A proline in a surface loop of Haloferax ferredoxin, a small iron-sulfur electron carrier, lay where two helices of a 93-residue minibinder met the target. Its ring offered a nonpolar surface, and its backbone offered a carbonyl for hydrogen bonding.

The target sequence: MFEIAIDRDACDGIFACLARDGRFVEDDDGLATIDPDAAGVVSVERTDERVIALLEGDAEADDDATLAARACPPGAISVREVDA

The starting binder: RHRPRLNLSPEDLARYKRDMDAFMAAVIRAIQARGVGFSSDAAWEAAEGVMRERRAEYERSGDRAMLRFVDTMLRTKDPLTRARFLQELAELQ

That proline was the target's P73. In the starting complex, binder helices 3 and 4 covered the area around it and I14, while helix 1 lay against the target's F15, L18 and A19. The binder's arginine-rich N-terminal loop ran along an acidic patch that included the target's D9, D12, E26 and D29.

Every structure and outcome described here came from computation, and none from laboratory measurement. Each variant was made from, and compared with, the best design up to that point, called the reference.

## Variant 1: R68T

R68, on binder helix 3, made a hydrogen bond to the backbone of the target's G13. With threonine in its place, the variant scored far below the reference and was dropped. T68 only grazed the target's I14, and the hydrogen bond was gone. Threonine can donate such a bond, but it was probably too short to reach.

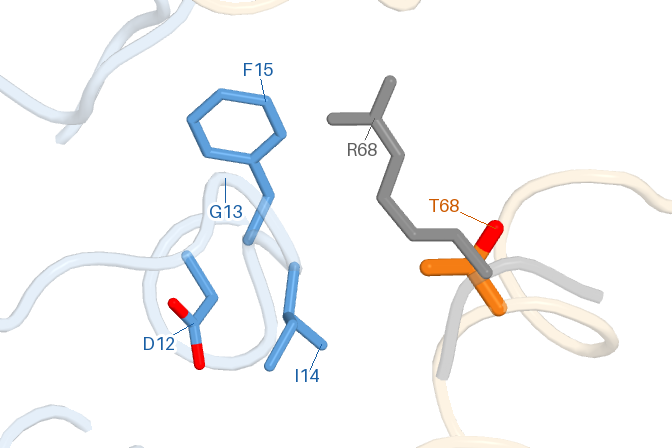
R68T beside target residues D12, G13, I14 and F15, with the old side chain in gray, the new one in orange and the target's residues in blue. These views use one predicted model apiece and draw its polar contacts as dashes; the discussion ignores those that don't recur across predictions.

## Variant 2: E88Y

On binder helix 4, E88 formed a salt bridge with the target's R20 and rested against A71. Changing it to tyrosine was predicted to be very helpful, and this variant became the reference.

Y88 kept hold of R20 through a hydrogen bond and lay against both R70 and A71 of the target. Elsewhere, the binder's R68, T72 and R84 gained packing contacts, while its T81 lost a hydrogen bond to the P73 backbone. The aromatic ring likely covered more of the target's helix than glutamate could, while still presenting a polar tip.

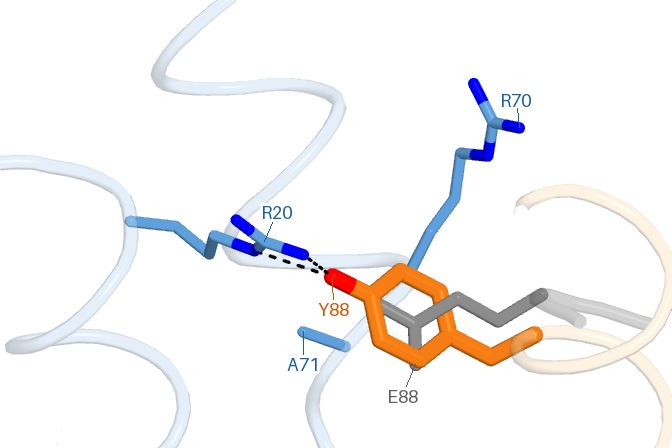
E88Y with the target's R20, R70 and A71.

## Variant 3: L13M

The binder's L13, in helix 1, sat against the target's L18. A methionine there came out far behind in the prediction. M13 still touched L18, although the binder's F69 lost contact with the target's P73. Branched leucine may have fitted more snugly than flexible methionine, but the contacts did little to explain so large a drop.

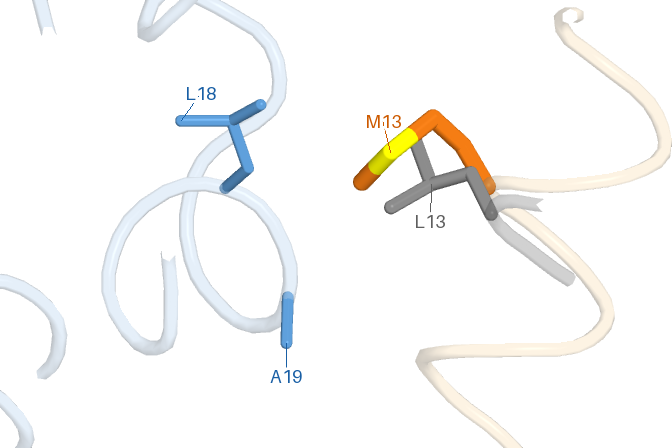
L13M next to the target's L18 and A19.

## Variant 4: L6K and F69I

L6, in the binder's N-terminal loop, leaned on the target's F15 and bonded through its backbone to E26. F69, on helix 3, touched the target's I14 and P73. Together, L6K and F69I were predicted to be very harmful. The binder could not be placed reliably, leaving its new contacts unknown. A charge beside F15 or the loss of an aromatic ring could each have spoiled nonpolar packing.

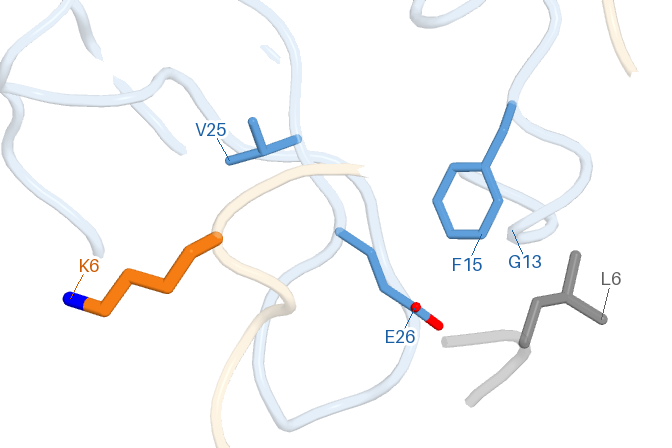
L6K near the target's G13, F15, V25 and E26, with the variant overlaid on the earlier design's pose.

## Variant 5: R1M and F85K

The binder's R1 formed a salt bridge with the target's D12, bonded to the C11 backbone and touched D9 and L31. F85, on helix 4, lay against the target's P73. The variant carrying R1M and F85K was expected to be a much weaker binder, and its position on the target was uncertain. One mutation removed a positive charge from an acidic patch and the other put one beside a nonpolar ring, so either could have been responsible.

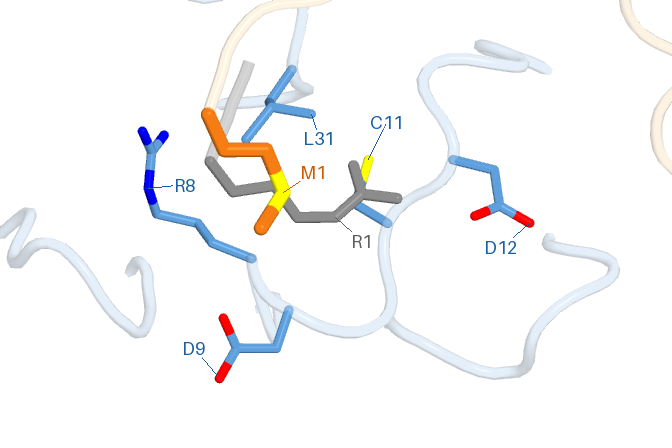
R1M with target residues R8, D9, C11, D12 and L31.

## Variant 6: F85E

Here the binder's F85, a neighbor of the target's P73, was changed alone, to glutamate. The result scored below the reference. E85 made only glancing contact with the proline, and the binder's R68 and R84 lost their packing against I14 and P73, respectively. A carboxylate was probably a poor substitute for phenylalanine next to a ring that offered it no polar partner.

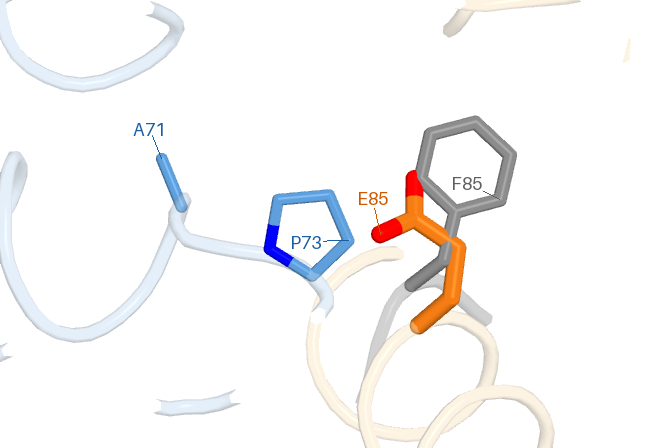
F85E beside the target's A71 and P73.

## Variant 7: F69I and R84L

R84, on binder helix 4, hydrogen-bonded to the backbone of the target's P73 and P74 and lay along that loop as far as G75. It became leucine, while F69, the helix 3 contact for I14 and P73, became isoleucine. The pair was predicted to destabilize the complex severely, and no dependable arrangement emerged. Leucine's side chain cannot make arginine's hydrogen bonds, though the effect of that loss could not be separated from F69I.

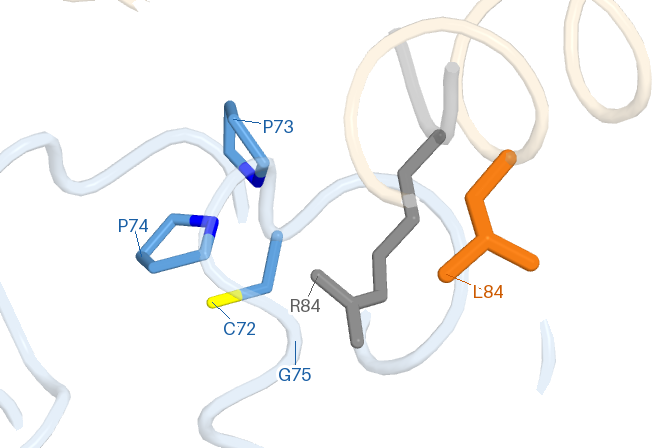
R84L with the target's C72, P73, P74 and G75.

## Variant 8: E11A and M24E

Both mutations fell in binder helix 1, where E11 had no lasting contact with the target and M24 just brushed its R20. This variant came out ahead in the prediction, and both changes were carried forward alongside E88Y.

A11 stayed out of the interface, but E24 formed a salt bridge with R20. The binder's Y88 also gained contact with the target's L67, while its K17 ended up near the like-charged R20. The new salt bridge was the likeliest source of the gain, although neither mutation was tested alone.

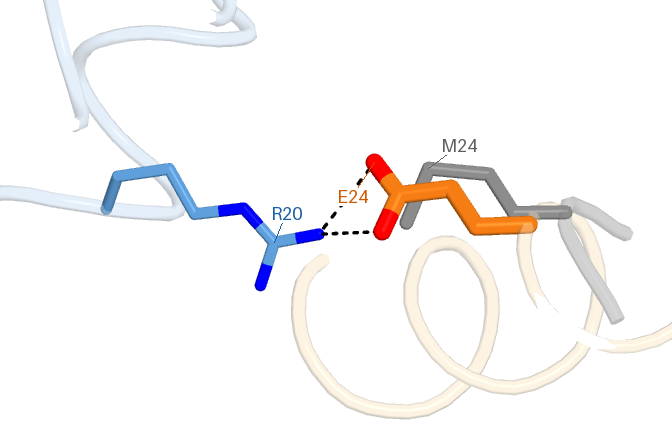
M24E and the target's R20.

## Variant 9: R1Y and R68K

In the new reference, the binder's R1 bonded to the backbone of the target's D9 and C11 and paired with D12, while R68 engaged the target's G13 and I14. Exchanging these arginines for tyrosine and lysine was predicted to be very harmful. K68 preserved the bond to G13, whereas Y1 found no stable partner, and the binder's F85 lost touch with P73. That pattern pointed toward position 1 without clearing the lysine.

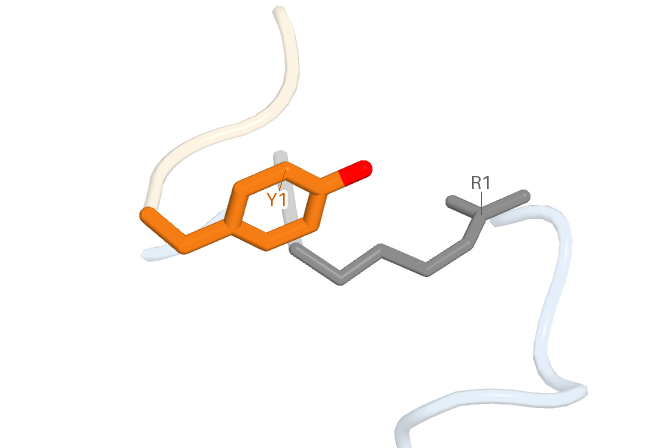
R1Y with the old binder overlaid on the new pose and no target residue near enough to draw.

## Variant 10: R84M

The binder's R84, which held the backbone of the target's P73 and P74, was replaced by methionine with no other change. The variant scored far below the reference. M84 merely skimmed the target's G75, and the binder's R68 and F85 lost contact with I14 and P73, respectively. Methionine is long but has no side-chain donor, so, as with leucine, the missing hydrogen bonds were a plausible cause.

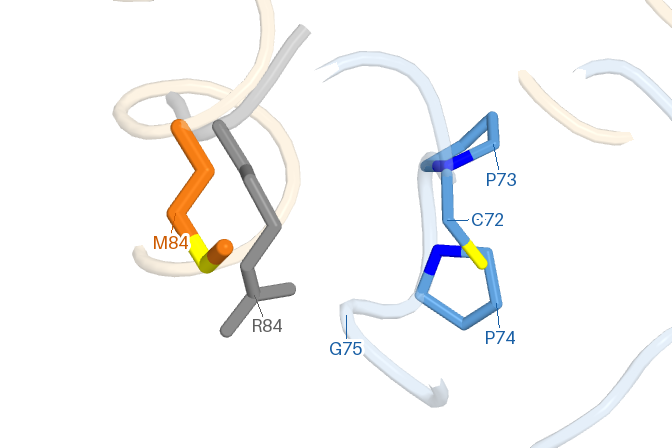
R84M alongside the target loop from C72 to G75.

## Variant 11: A22E

A22, in binder helix 1, made no consistent contact with the target. Glutamate there was predicted to be harmless but brought no gain, so the reference stood. E22 did not engage the target either, which probably explained why the added charge mattered so little.

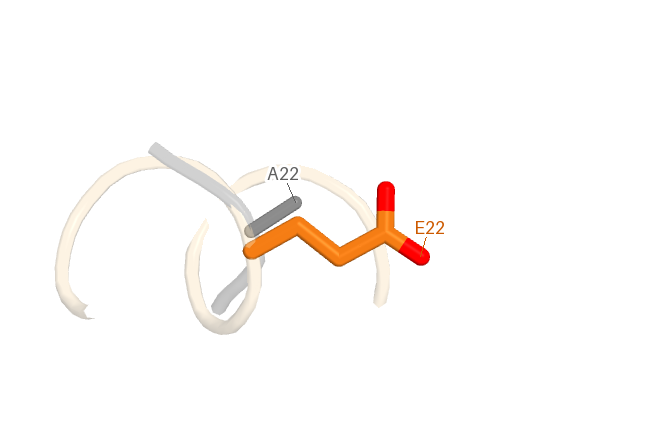
A22E on the binder, with no target residue within drawing distance.

## Variant 12: R15Q

The binder's R15, also in helix 1, likewise lacked a regular partner on the target. The glutamine variant scored about level with the reference and was not kept. Q15 remained outside the interface, suggesting that this position had no particular need for a positive charge.

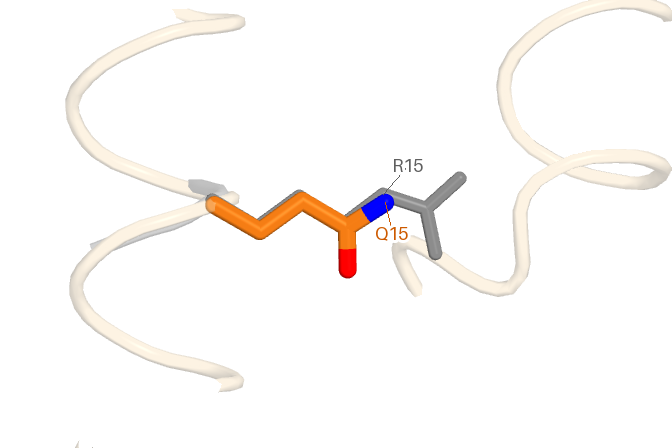
R15Q on the binder, with no target residue close enough to appear.

## Variant 13: R3L and Y88D

R3, in the binder's N-terminal loop, bonded to the backbone of the target's D12, touched G30 and L31, and paired backbone to backbone with D29. The binder's Y88 covered the target's L67, R70 and A71. With R3L and Y88D, the design fell far behind in the prediction.

L3 kept the D29 pairing but lost the bond to D12, and D88 reached only R70. The binder's R1 and F85 also lost packing. The reduced coverage at position 88 fitted the earlier benefit of tyrosine, but R3L may have shared the blame.

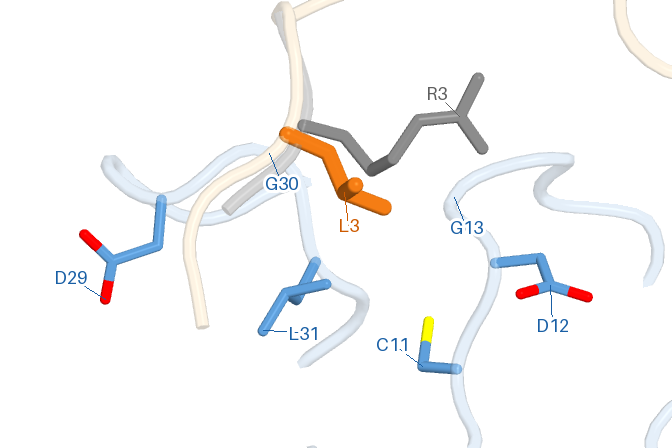
R3L among the target's C11, D12, G13, D29, G30 and L31.

## Variant 14: R1E

This mutation reversed the charge of the binder's R1, which had engaged the target's D9, C11, D12 and L31. The variant was expected to be a weaker binder. E1 held on to none of those residues, plausibly because glutamate could not donate the hydrogen bonds and was repelled by the aspartates.

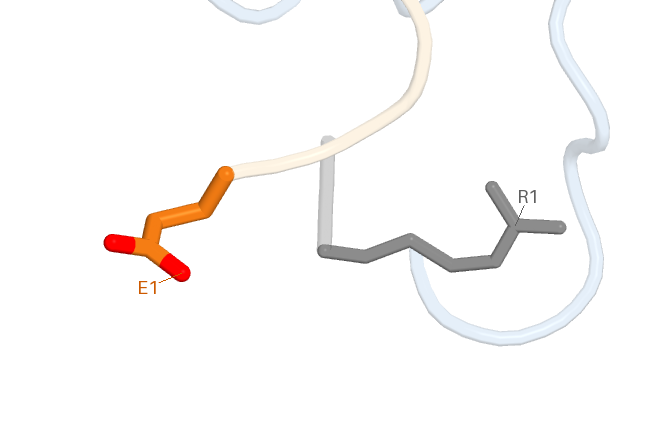
R1E with the old binder superimposed on the new pose and no target residue in drawing range.

## Variant 15: R1Y and H2N

Tyrosine again replaced the binder's R1 at the acidic patch, and asparagine replaced H2, which had rested on the target's D29. The combination was predicted to destabilize the complex greatly. Neither new residue settled on the target. The binder's R3 lost its D12 packing and its backbone bond to D29, and F85 came off P73. The tip of the loop appeared to have loosened, though each mutation's share was unclear.

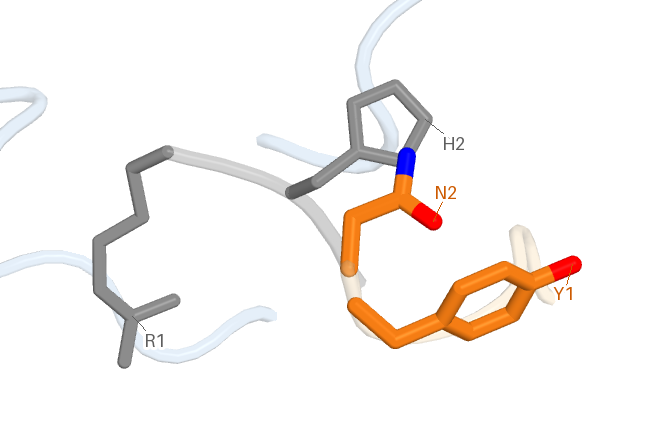
R1Y and H2N with the old binder placed on the new pose and no target residue near enough to show.

## Variant 16: R5E

Farther along the binder's loop, R5 lay against the target's E26 and D28 and bonded to the D27 backbone. Switching it to glutamate left the prediction essentially unchanged, and the reference was retained.

E5 bonded to E26 through its backbone, and the binder's P4, L6 and Y16 gained contacts with the target's E26, L18 and F15, respectively. Meanwhile the binder's R1 lost its D12 salt bridge, C11 bond and D9 packing. The loop may have shifted so that gains offset losses.

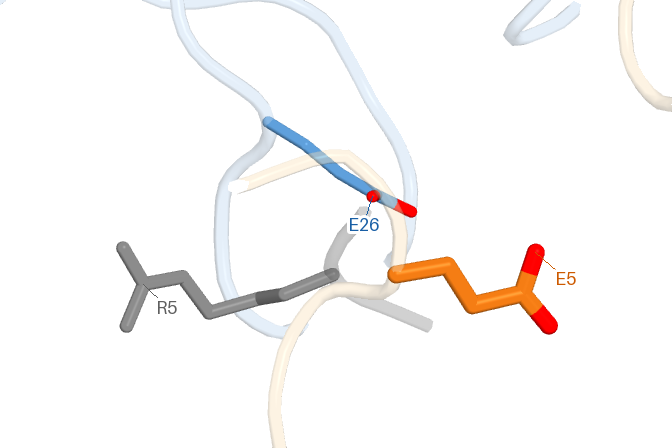
R5E near the target's E26, with the old binder overlaid on the new pose.

## Variant 17: E24M and T81A

The binder's E24, salt-bridged to the target's R20, went back to methionine, and T81, which touched P73 from helix 4, became alanine. This variant scored far below the reference. M24 hardly reached R20, while A81 still met P73. The binder's F85 and Y88 lost contact with P73 and L67, respectively. The outcome was consistent with a useful salt bridge at position 24, but trimming T81 could also have contributed.

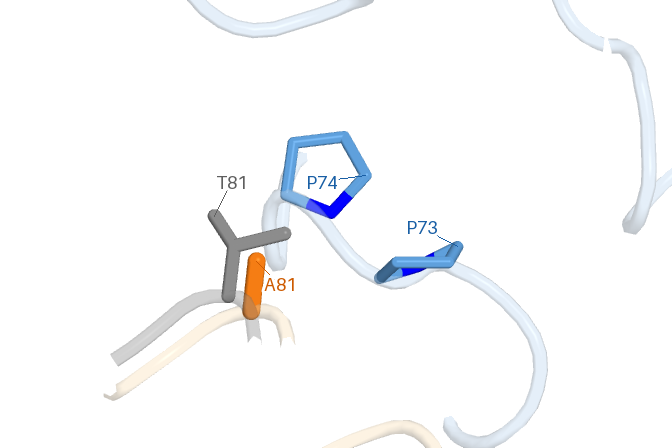
T81A beside the target's P73 and P74.

## What the predictions favored

The best design was variant 8, which carried E11A, M24E and E88Y. It scored far above the start, and its interface was predicted with confidence.

Its sequence: RHRPRLNLSPADLARYKRDMDAFEAAVIRAIQARGVGFSSDAAWEAAEGVMRERRAEYERSGDRAMLRFVDTMLRTKDPLTRARFLQYLAELQ

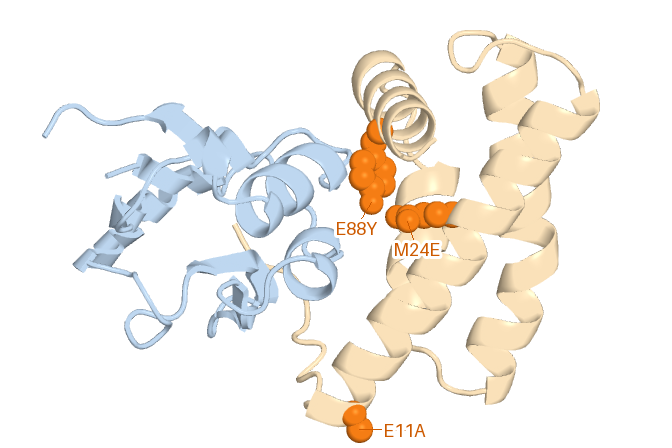
The whole final complex, with the target in pale blue, the binder in pale orange and the side chains that differ from the start as orange spheres.

Around the target's loops, the predictions favored long hydrogen-bond donors with nonpolar side chains beside them. The binder's R84 reached the backbone of P73 and P74, and its R68 reached that of G13. Methionine at 84 and threonine at 68 were each very costly alone. Phenylalanine was preferred to glutamate at binder position 85, next to P73, and leucine to methionine at 13, next to L18. The binder's L6, F69 and T81 also looked worth keeping, although they were changed only in pairs.

Along the target's helices, the clearest predicted gain came from tyrosine at binder position 88, which ultimately spanned L67, R70 and A71. An acid at binder position 24, facing the target's R20, also appeared helpful, on less direct evidence.

At the acidic patch, the predictions favored arginine at binder position 1, where every variant with a replacement fell behind, and possibly at position 3. Charge matching was not the whole story, since position 5 tolerated a reversal even as R1 gave up its salt bridge. Binder positions 15 and 22, outside the interface, also accepted the changes tried. The mutations to avoid, by these predictions, were those that took donors away from the target's G13 or proline loop, put a charge against its P73 ring, or removed the binder's N-terminal arginine.